Student: How does a nanobody grip a surface where charged arginines and glutamates lie among aromatic rings and aliphatic side chains? That is the problem posed by this NIPSNAP domain-containing protein.

The target is MITIHLRYTIDPEQLDVFEDYARRWMGLVERFGGEHHGYFLPEESDNDEAFALFTFPSLAEYERYRRAAESDDDCAAAYRLARDTGCIRRYERRFQRPLFPRSSASRRSLAGAEADRGQLD

The starting nanobody is QVQLVETGGGLVQTGGSLRLSCKASGRTFLLKVMGWFRQAPGKERDFVAKIDLELGRTTYADSVKGRFTISRDNASNMVYLLMNNLKPEDTAVYYCAAGEIYDPDSNSPDDFDYWGQGTQVTVSS

Predicted complex (target, then binder):
């Protein structure tokens, strides 16, 4: 699995435009097979910094997504929104291996499965 | 790694036009910016134009504004430089360049991580 870490420097006077951009991409990434972990917007401290995290099963799947996105009308519209408004000043992209916490539901399900195997006599 | 290959250079008369092409191959998903630099004999390598590969924003050197157009083809990892109204002072080796970081405030060669071999453009009077 590979997680894409995006860091944005945004125009703080256009946060609403950036939120629209972000909501589009959360849906689009999942349409193309990624799992989006959310956008994180300015609240306190710096007023121009945001970031996003999403994960694909592999770098190959991410590359397939990038190629497909270049010919997709909804992706093109999202890119035009950012380009035409200038809401994004700078961006950085990094590729990292994810280490996620174990969910309570997953832990419960795993424990239940082990107990069931132990009870099948 | 990323590899860049330029095509389209040549000899043209003053007032003419040329279109340079640059094909990126390899790990192109790393790239955020592509652009063009040029180097005339005995001179330093000068910025010509660049394009933000995600958003499509373009930047030009003052000496080429209104005459040159940088563009990209989203499907083929191609970047183009259309050069119109060419002048003898445009004569140079043109280099395609690509970088992993887009900087809106800098057009230095040091901002670019990958370079092509160069293609000669000669503008005759």
């Amino acid at each position: 699995m590979i997680t894409i870490h995006l860091r944005y420097t945004i125009d703080p006077e256009q946060l609403d435009v950036f939120e629209d951009y972000a909501r589009r991409w959360m849906g689009l990434v999942e349409r193309f097979g990624g799992e989006h972990h959310g956008y994180f917007l300015p609240e306190e401290s710096d007023n121009d910094e945001a970031f996003a995290l999403f994960t694909f099963p592999s770098l190959a799947e991410y590359e397939r997504y990038r190629r497909a996105a270049e010919s997709d009308d909804d992706c093109a519209a999202a890119y035009r929104l950012a380009r035409d408004t200038g809401c994004i000043r700078r961006y950085e992209r990094r590729f990292q291996r994810p280490l996620f916490p174990r969910s309570s539901a997953s832990r419960r399900s795993l424990a239940g499965a082990e107990a069931d195997r132990g009870q099948l006599d | 790694q990323v590899q860049l290959v330029e095509t389209g250079g040549g000899l043209v008369q003053t007032g003419g036009s040329l279109r340079l092409s640059c094909k990126a191959s390899g790990r192109t998903f790393l790239l955020k910016v592509m652009g063009w630099f040029r180097q005339a004999p005995g001179k330093e390598r000068d910025f010509v134009a660049k394009i933000d590969l995600e958003l499509g924003r373009t930047t030009y050197a003052d000496s080429v504004k209104g005459r040159f157009t940088i563009s990209r083809d989203n499907a083929s990892n191609m970047v183009y430089l259309l050069m119109n109204n060419l002048k003898p002072e445009d004569t140079a080796v043109y280099y395609c360049a690509a970088g992993e970081i887009y900087d809106p405030d800098s057009n230095s060669p040091d901002d670019f991580d990958y370079w092509g071999q160069g293609t000669q453009v000669t503008v005759s009077s």

Tutor: It has to balance charge pairing with greasy contact, across both helices and strands. Every structure and ranking here comes from prediction, not from an assay. Numbering runs sequentially along each chain, without an antibody scheme, and edits always name binder residues.

Student: The starting design is our incumbent, the best so far. What does F29→P + L30→K + R57→H do?

Tutor: It ranks worse, and no reliable pose emerges. In CDR1, F29 lies against target L59, E63 and F95, and L30 also meets F95. In CDR2, R57 touches target R83 and hydrogen-bonds to the I88 backbone. Losing greasy contact or arginine's reach could each hurt.

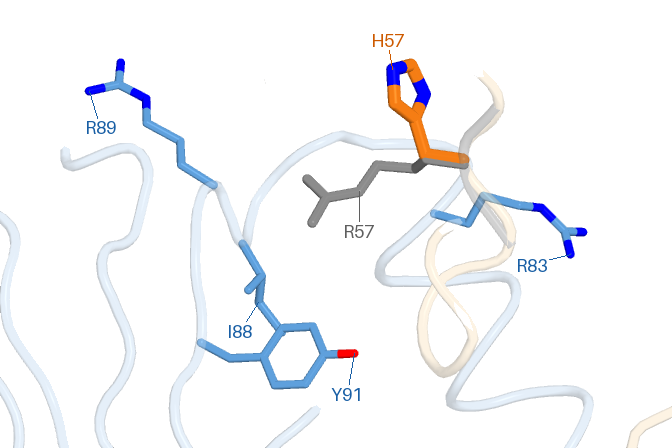
R57→H overlaid on the earlier pose near target R83, I88, R89 and Y91, with the old side chain gray, the new orange and the target blue. Only one of the repeated predictions is pictured each time, with dashes for its possible hydrogen bonds; the description keeps to bonds found in a majority of the models.

Student: How about F29→W + L53→M + L55→P?

Tutor: Worse too, with the placement uncertain. Binder L53 only grazes target Y91, but L55 nestles against target Y79, A82 and I88. Proline may distort CDR2, or tryptophan may crowd the spot F29 fills.

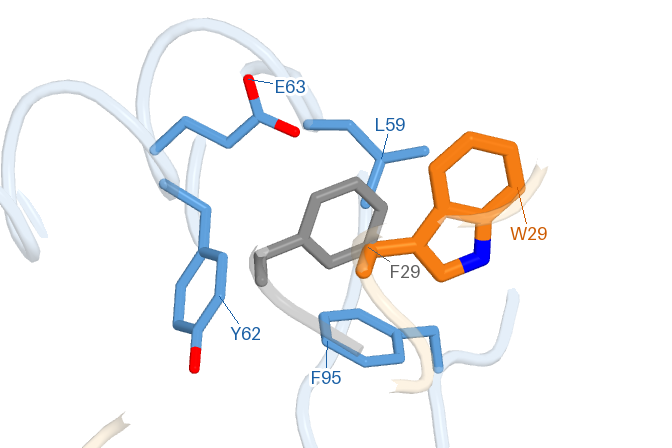
F29→W beside target L59, Y62, E63 and F95.

Student: And D52→F + E54→I?

Tutor: That ranks worse and has no dependable pose. Binder D52 hydrogen-bonds to target Y91, while E54 forms salt bridges with target R66 and R93 and a hydrogen bond to Y79. Hydrophobic side chains can make none of those bonds, a likely reason.

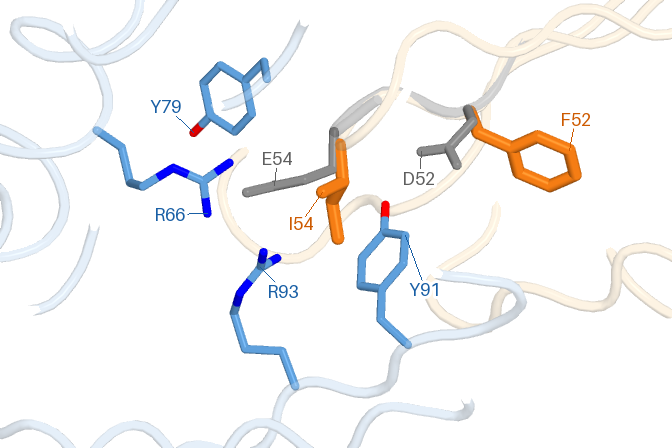
E54→I and D52→F laid onto the earlier pose, with target R66, Y79, Y91 and R93.

Student: What happens with L55→F + Y102→W?

Tutor: It ranks better and becomes the incumbent. F55 keeps leucine's neighbors and adds target Y21, R83 and Y91. In CDR3, W102 rests on target Y91, where tyrosine only brushed R89 and R90. The broader contact may outweigh the loss of binder E54's hydrogen bond to Y79.

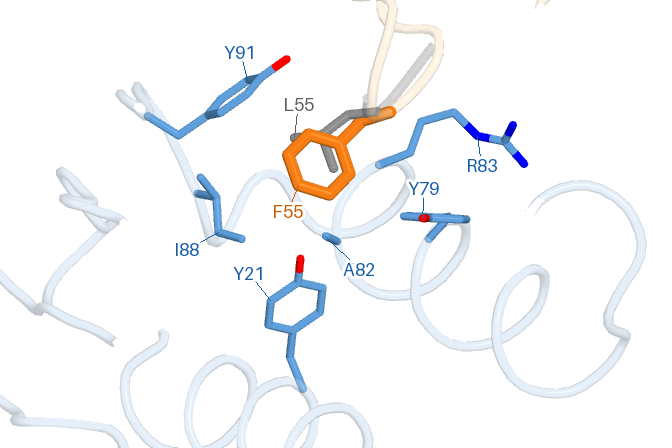
L55→F among target Y21, Y79, A82, R83, I88 and Y91.

Student: From there, M34→V + W102→Y?

Tutor: The ranking is about level, so the incumbent stays. Binder position 34, in CDR1, makes no lasting contact either way, and Y102 now rests on target Y91 as tryptophan does. The larger ring seems dispensable.

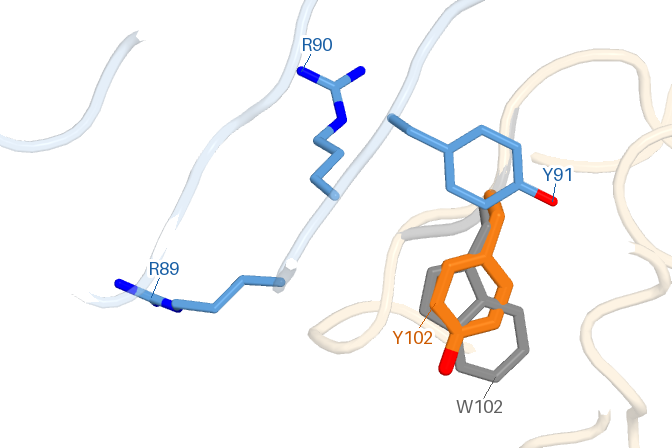
W102→Y near target R89, R90 and Y91.

Student: What about K32→D + F55→L + W102→Y?

Tutor: This ranks better and takes over. In CDR1, K32 puts a positive charge beside target R93. D32 turns that into a salt bridge while keeping the contact and backbone hydrogen bond with target Y91. L55 covers less than phenylalanine, but binder E54 regains its bond to Y79. The two reversions leave K32→D as the only difference from the start, so it earns the gain over that design, probably by replacing repulsion with attraction.

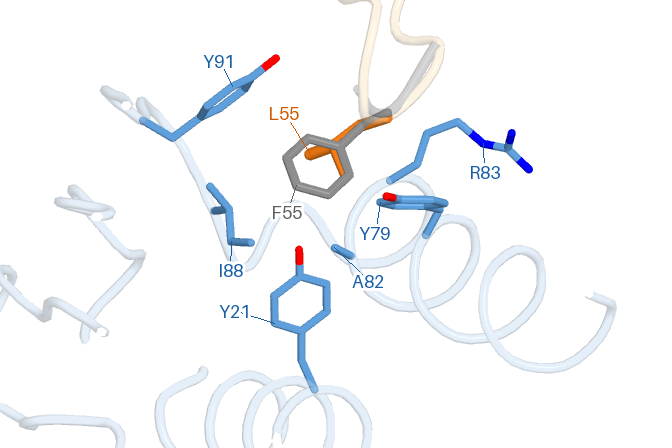
F55→L with target Y21, Y79, A82, R83, I88 and Y91.

Student: And M34→V alone?

Tutor: It ranks about the same and is not kept. Neither side chain holds a steady contact with the target.

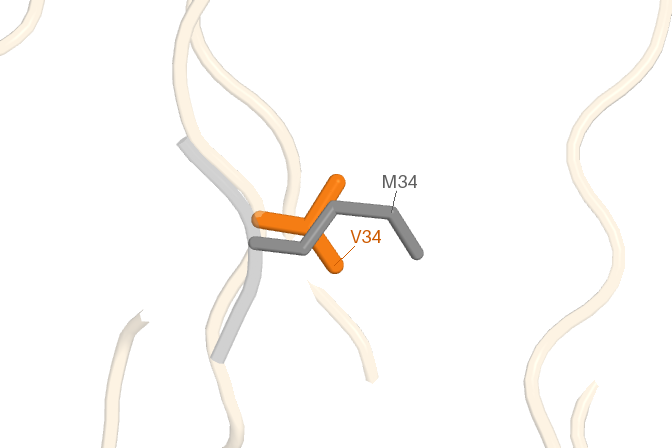
M34→V, with no target residue near enough to draw.

Student: How does R27→K + F29→L + Y102→R fare?

Tutor: Far worse, with no trustworthy pose. Binder R27, in CDR1, has no stable contact to lose, but the other edits remove rings from target F95 and Y91. R102 would also bring positive charge toward an arginine-rich strand. Their shares of the damage can't be separated.

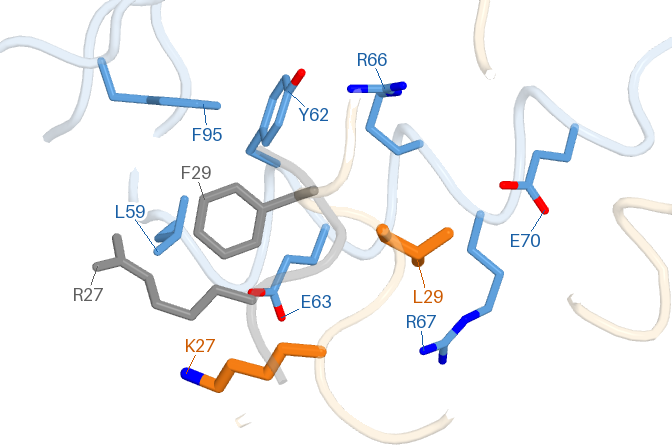
F29→L and R27→K near target L59, Y62, E63, R66, R67, E70 and F95.

Student: What of E54→G + I101→N + D105→Y?

Tutor: The design ranks worse. G54 makes a backbone hydrogen bond to target Y91 but gives up both salt bridges and the bond to Y79. In CDR3, N101 only skims target E92, which isoleucine leans on, and Y105 forfeits a salt bridge to target R89. Binder D32's hydrogen bond and Y102's contact with Y91 also go. New contacts, from binder F29 to target Y62 and L55 to Y91, apparently don't compensate.

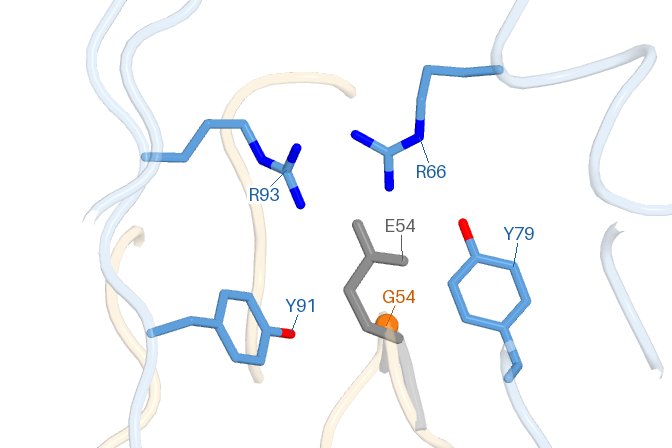
E54→G with target R66, Y79, Y91 and R93.

Student: And L55→D + G56→Y?

Tutor: It ranks far worse, and the pose is unresolved. Aspartate puts a charge where leucine meets target Y79 and A82, probably a poor trade even with R83 nearby. Binder G56 hardly reaches R83, but tyrosine there could strain CDR2.

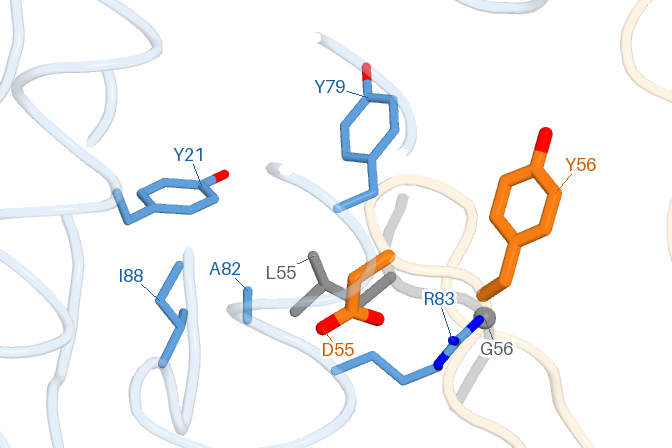
L55→D and G56→Y near target Y21, Y79, A82, R83 and I88.

Student: What does D32→E + R57→E + I101→R give?

Tutor: A far worse ranking, without a credible pose. E32 lengthens the acid paired with target R93. E57 cannot offer arginine's side-chain hydrogen bond donors to the target I88 backbone. R101 replaces a greasy contact on target E92 with a charge close to R90 and R93. Any of these might contribute.

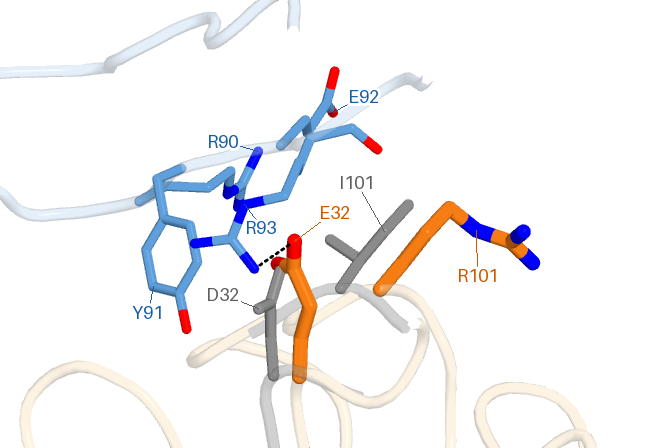
D32→E and I101→R beside target R90, Y91, E92 and R93.

Student: What about S108→G?

Tutor: It ranks far better and is the new incumbent. This CDR3 position has no steady target contact before or after. Yet binder I101 now reaches target R90, and Y102 gains a backbone-to-backbone hydrogen bond with target Y91. Glycine allows backbone angles that serine disfavors, so I infer that it lets the loop settle against the strand.

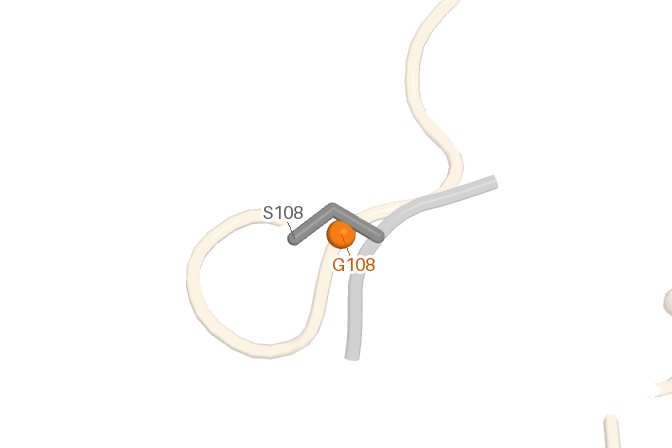
S108→G, with no target residue close enough to show.

Student: And L55→G?

Tutor: That single edit ranks far worse. Here leucine covers target Y79 and A82 and makes a backbone hydrogen bond to R83, whereas glycine scarcely meets R83. Binder R57 picks up contact with R83, but the helix patch seems to need a hydrophobic side chain at 55.

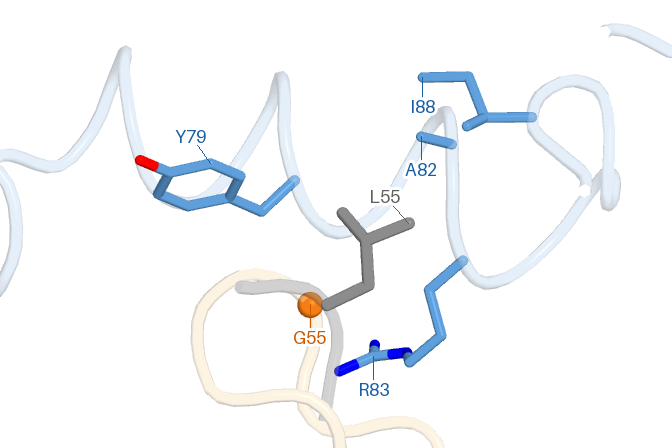
L55→G with target Y79, A82, R83 and I88.

Student: How about Y102→I + D103→G + P104→D?

Tutor: Far worse is the prediction. I102 keeps both the contact and the backbone bond with target Y91. G103 loses the salt bridge to target R90, and D104 gives up proline's contact with R90 while gaining a backbone bond to R89. Binder D32 and E54 also lose their backbone bonds to Y91, though L55 gains contact there. The disturbance appears to spread beyond CDR3.

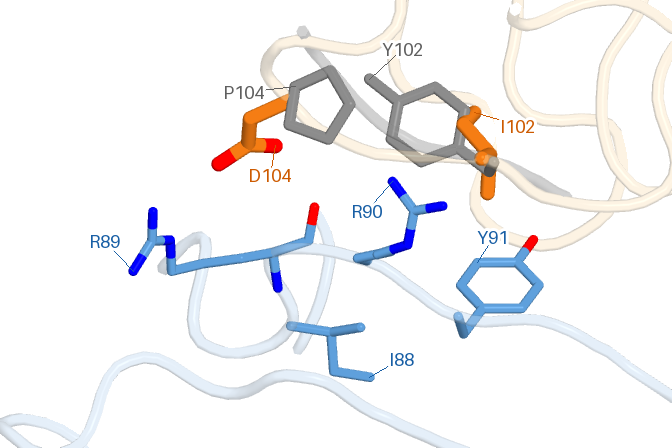
Y102→I and P104→D along target I88, R89, R90 and Y91.

Student: What follows from D32→E + E54→T + D103→Q?

Tutor: It ranks worse. E32 still pairs with target R93 but loses the backbone bond to Y91. T54 stays against target Y79 and Y91, but trades two salt bridges and its bonds to those tyrosines for a hydrogen bond to R66. Q103 loses the bridge to target R90, and binder Y102 lets go of Y91. Neutral polar groups look like poor stand-ins for these acids.

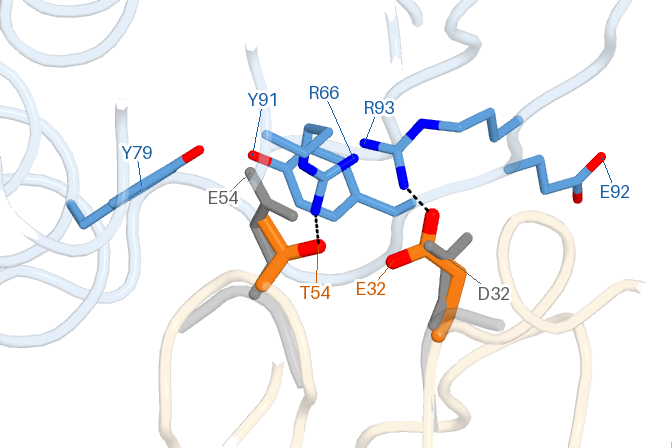
E54→T and D32→E near target R66, Y79, Y91, E92 and R93.

Student: And F29→W + D103→G?

Tutor: The pair ranks far worse, and its placement is unreliable. Tryptophan may fit badly among target L59, E63 and F95, and glycine removes the acid facing target R90. Neither edit is tested alone.

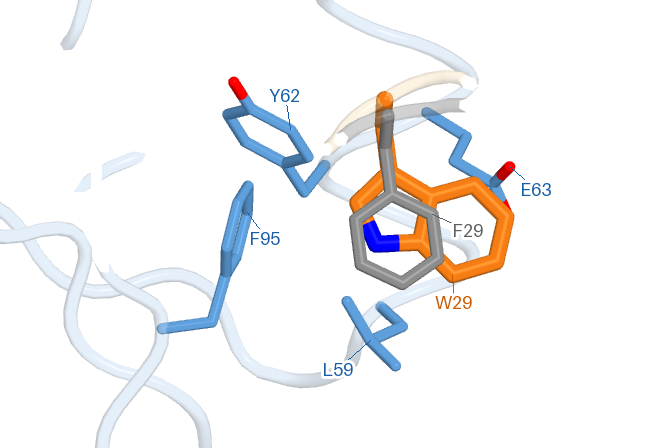
F29→W overlaid on the earlier pose, with target L59, Y62, E63 and F95.

Student: Which design comes out best overall?

Tutor: The one carrying K32→D + S108→G. It ranks far better than the start, with a confidently predicted interface.

Its sequence is QVQLVETGGGLVQTGGSLRLSCKASGRTFLLDVMGWFRQAPGKERDFVAKIDLELGRTTYADSVKGRFTISRDNASNMVYLLMNNLKPEDTAVYYCAAGEIYDPDSNGPDDFDYWGQGTQVTVSS

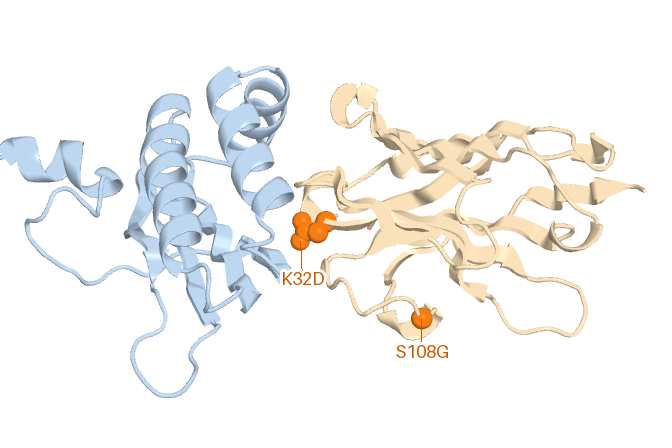
The whole final complex, target pale blue and binder pale orange, with side chains that differ from the start as orange spheres.

Student: So what does this target want from a binder?

Tutor: The predictions favor acids facing its arginines: binder D32 at R93, E54 at R66 and R93, D103 at R90 and D105 at R89. Target Y91 is the hub, hydrogen-bonded by binder D32, D52, E54 and Y102. Glycine at binder 108 seems to help CDR3 lie along that strand, with I101 and P104 against R90.

They also favor hydrophobic cover: leucine or phenylalanine at binder 55 over target Y79 and A82, and F29 and L30 at target F95. Binder R57 bonds to the target I88 backbone, and framework N74 and A75 meet target E70.

They argue most directly against lysine at binder 32, beside R93, and glycine at 55. Replacing F29 or removing the acids also looks unfavorable, though that evidence comes only from combined edits.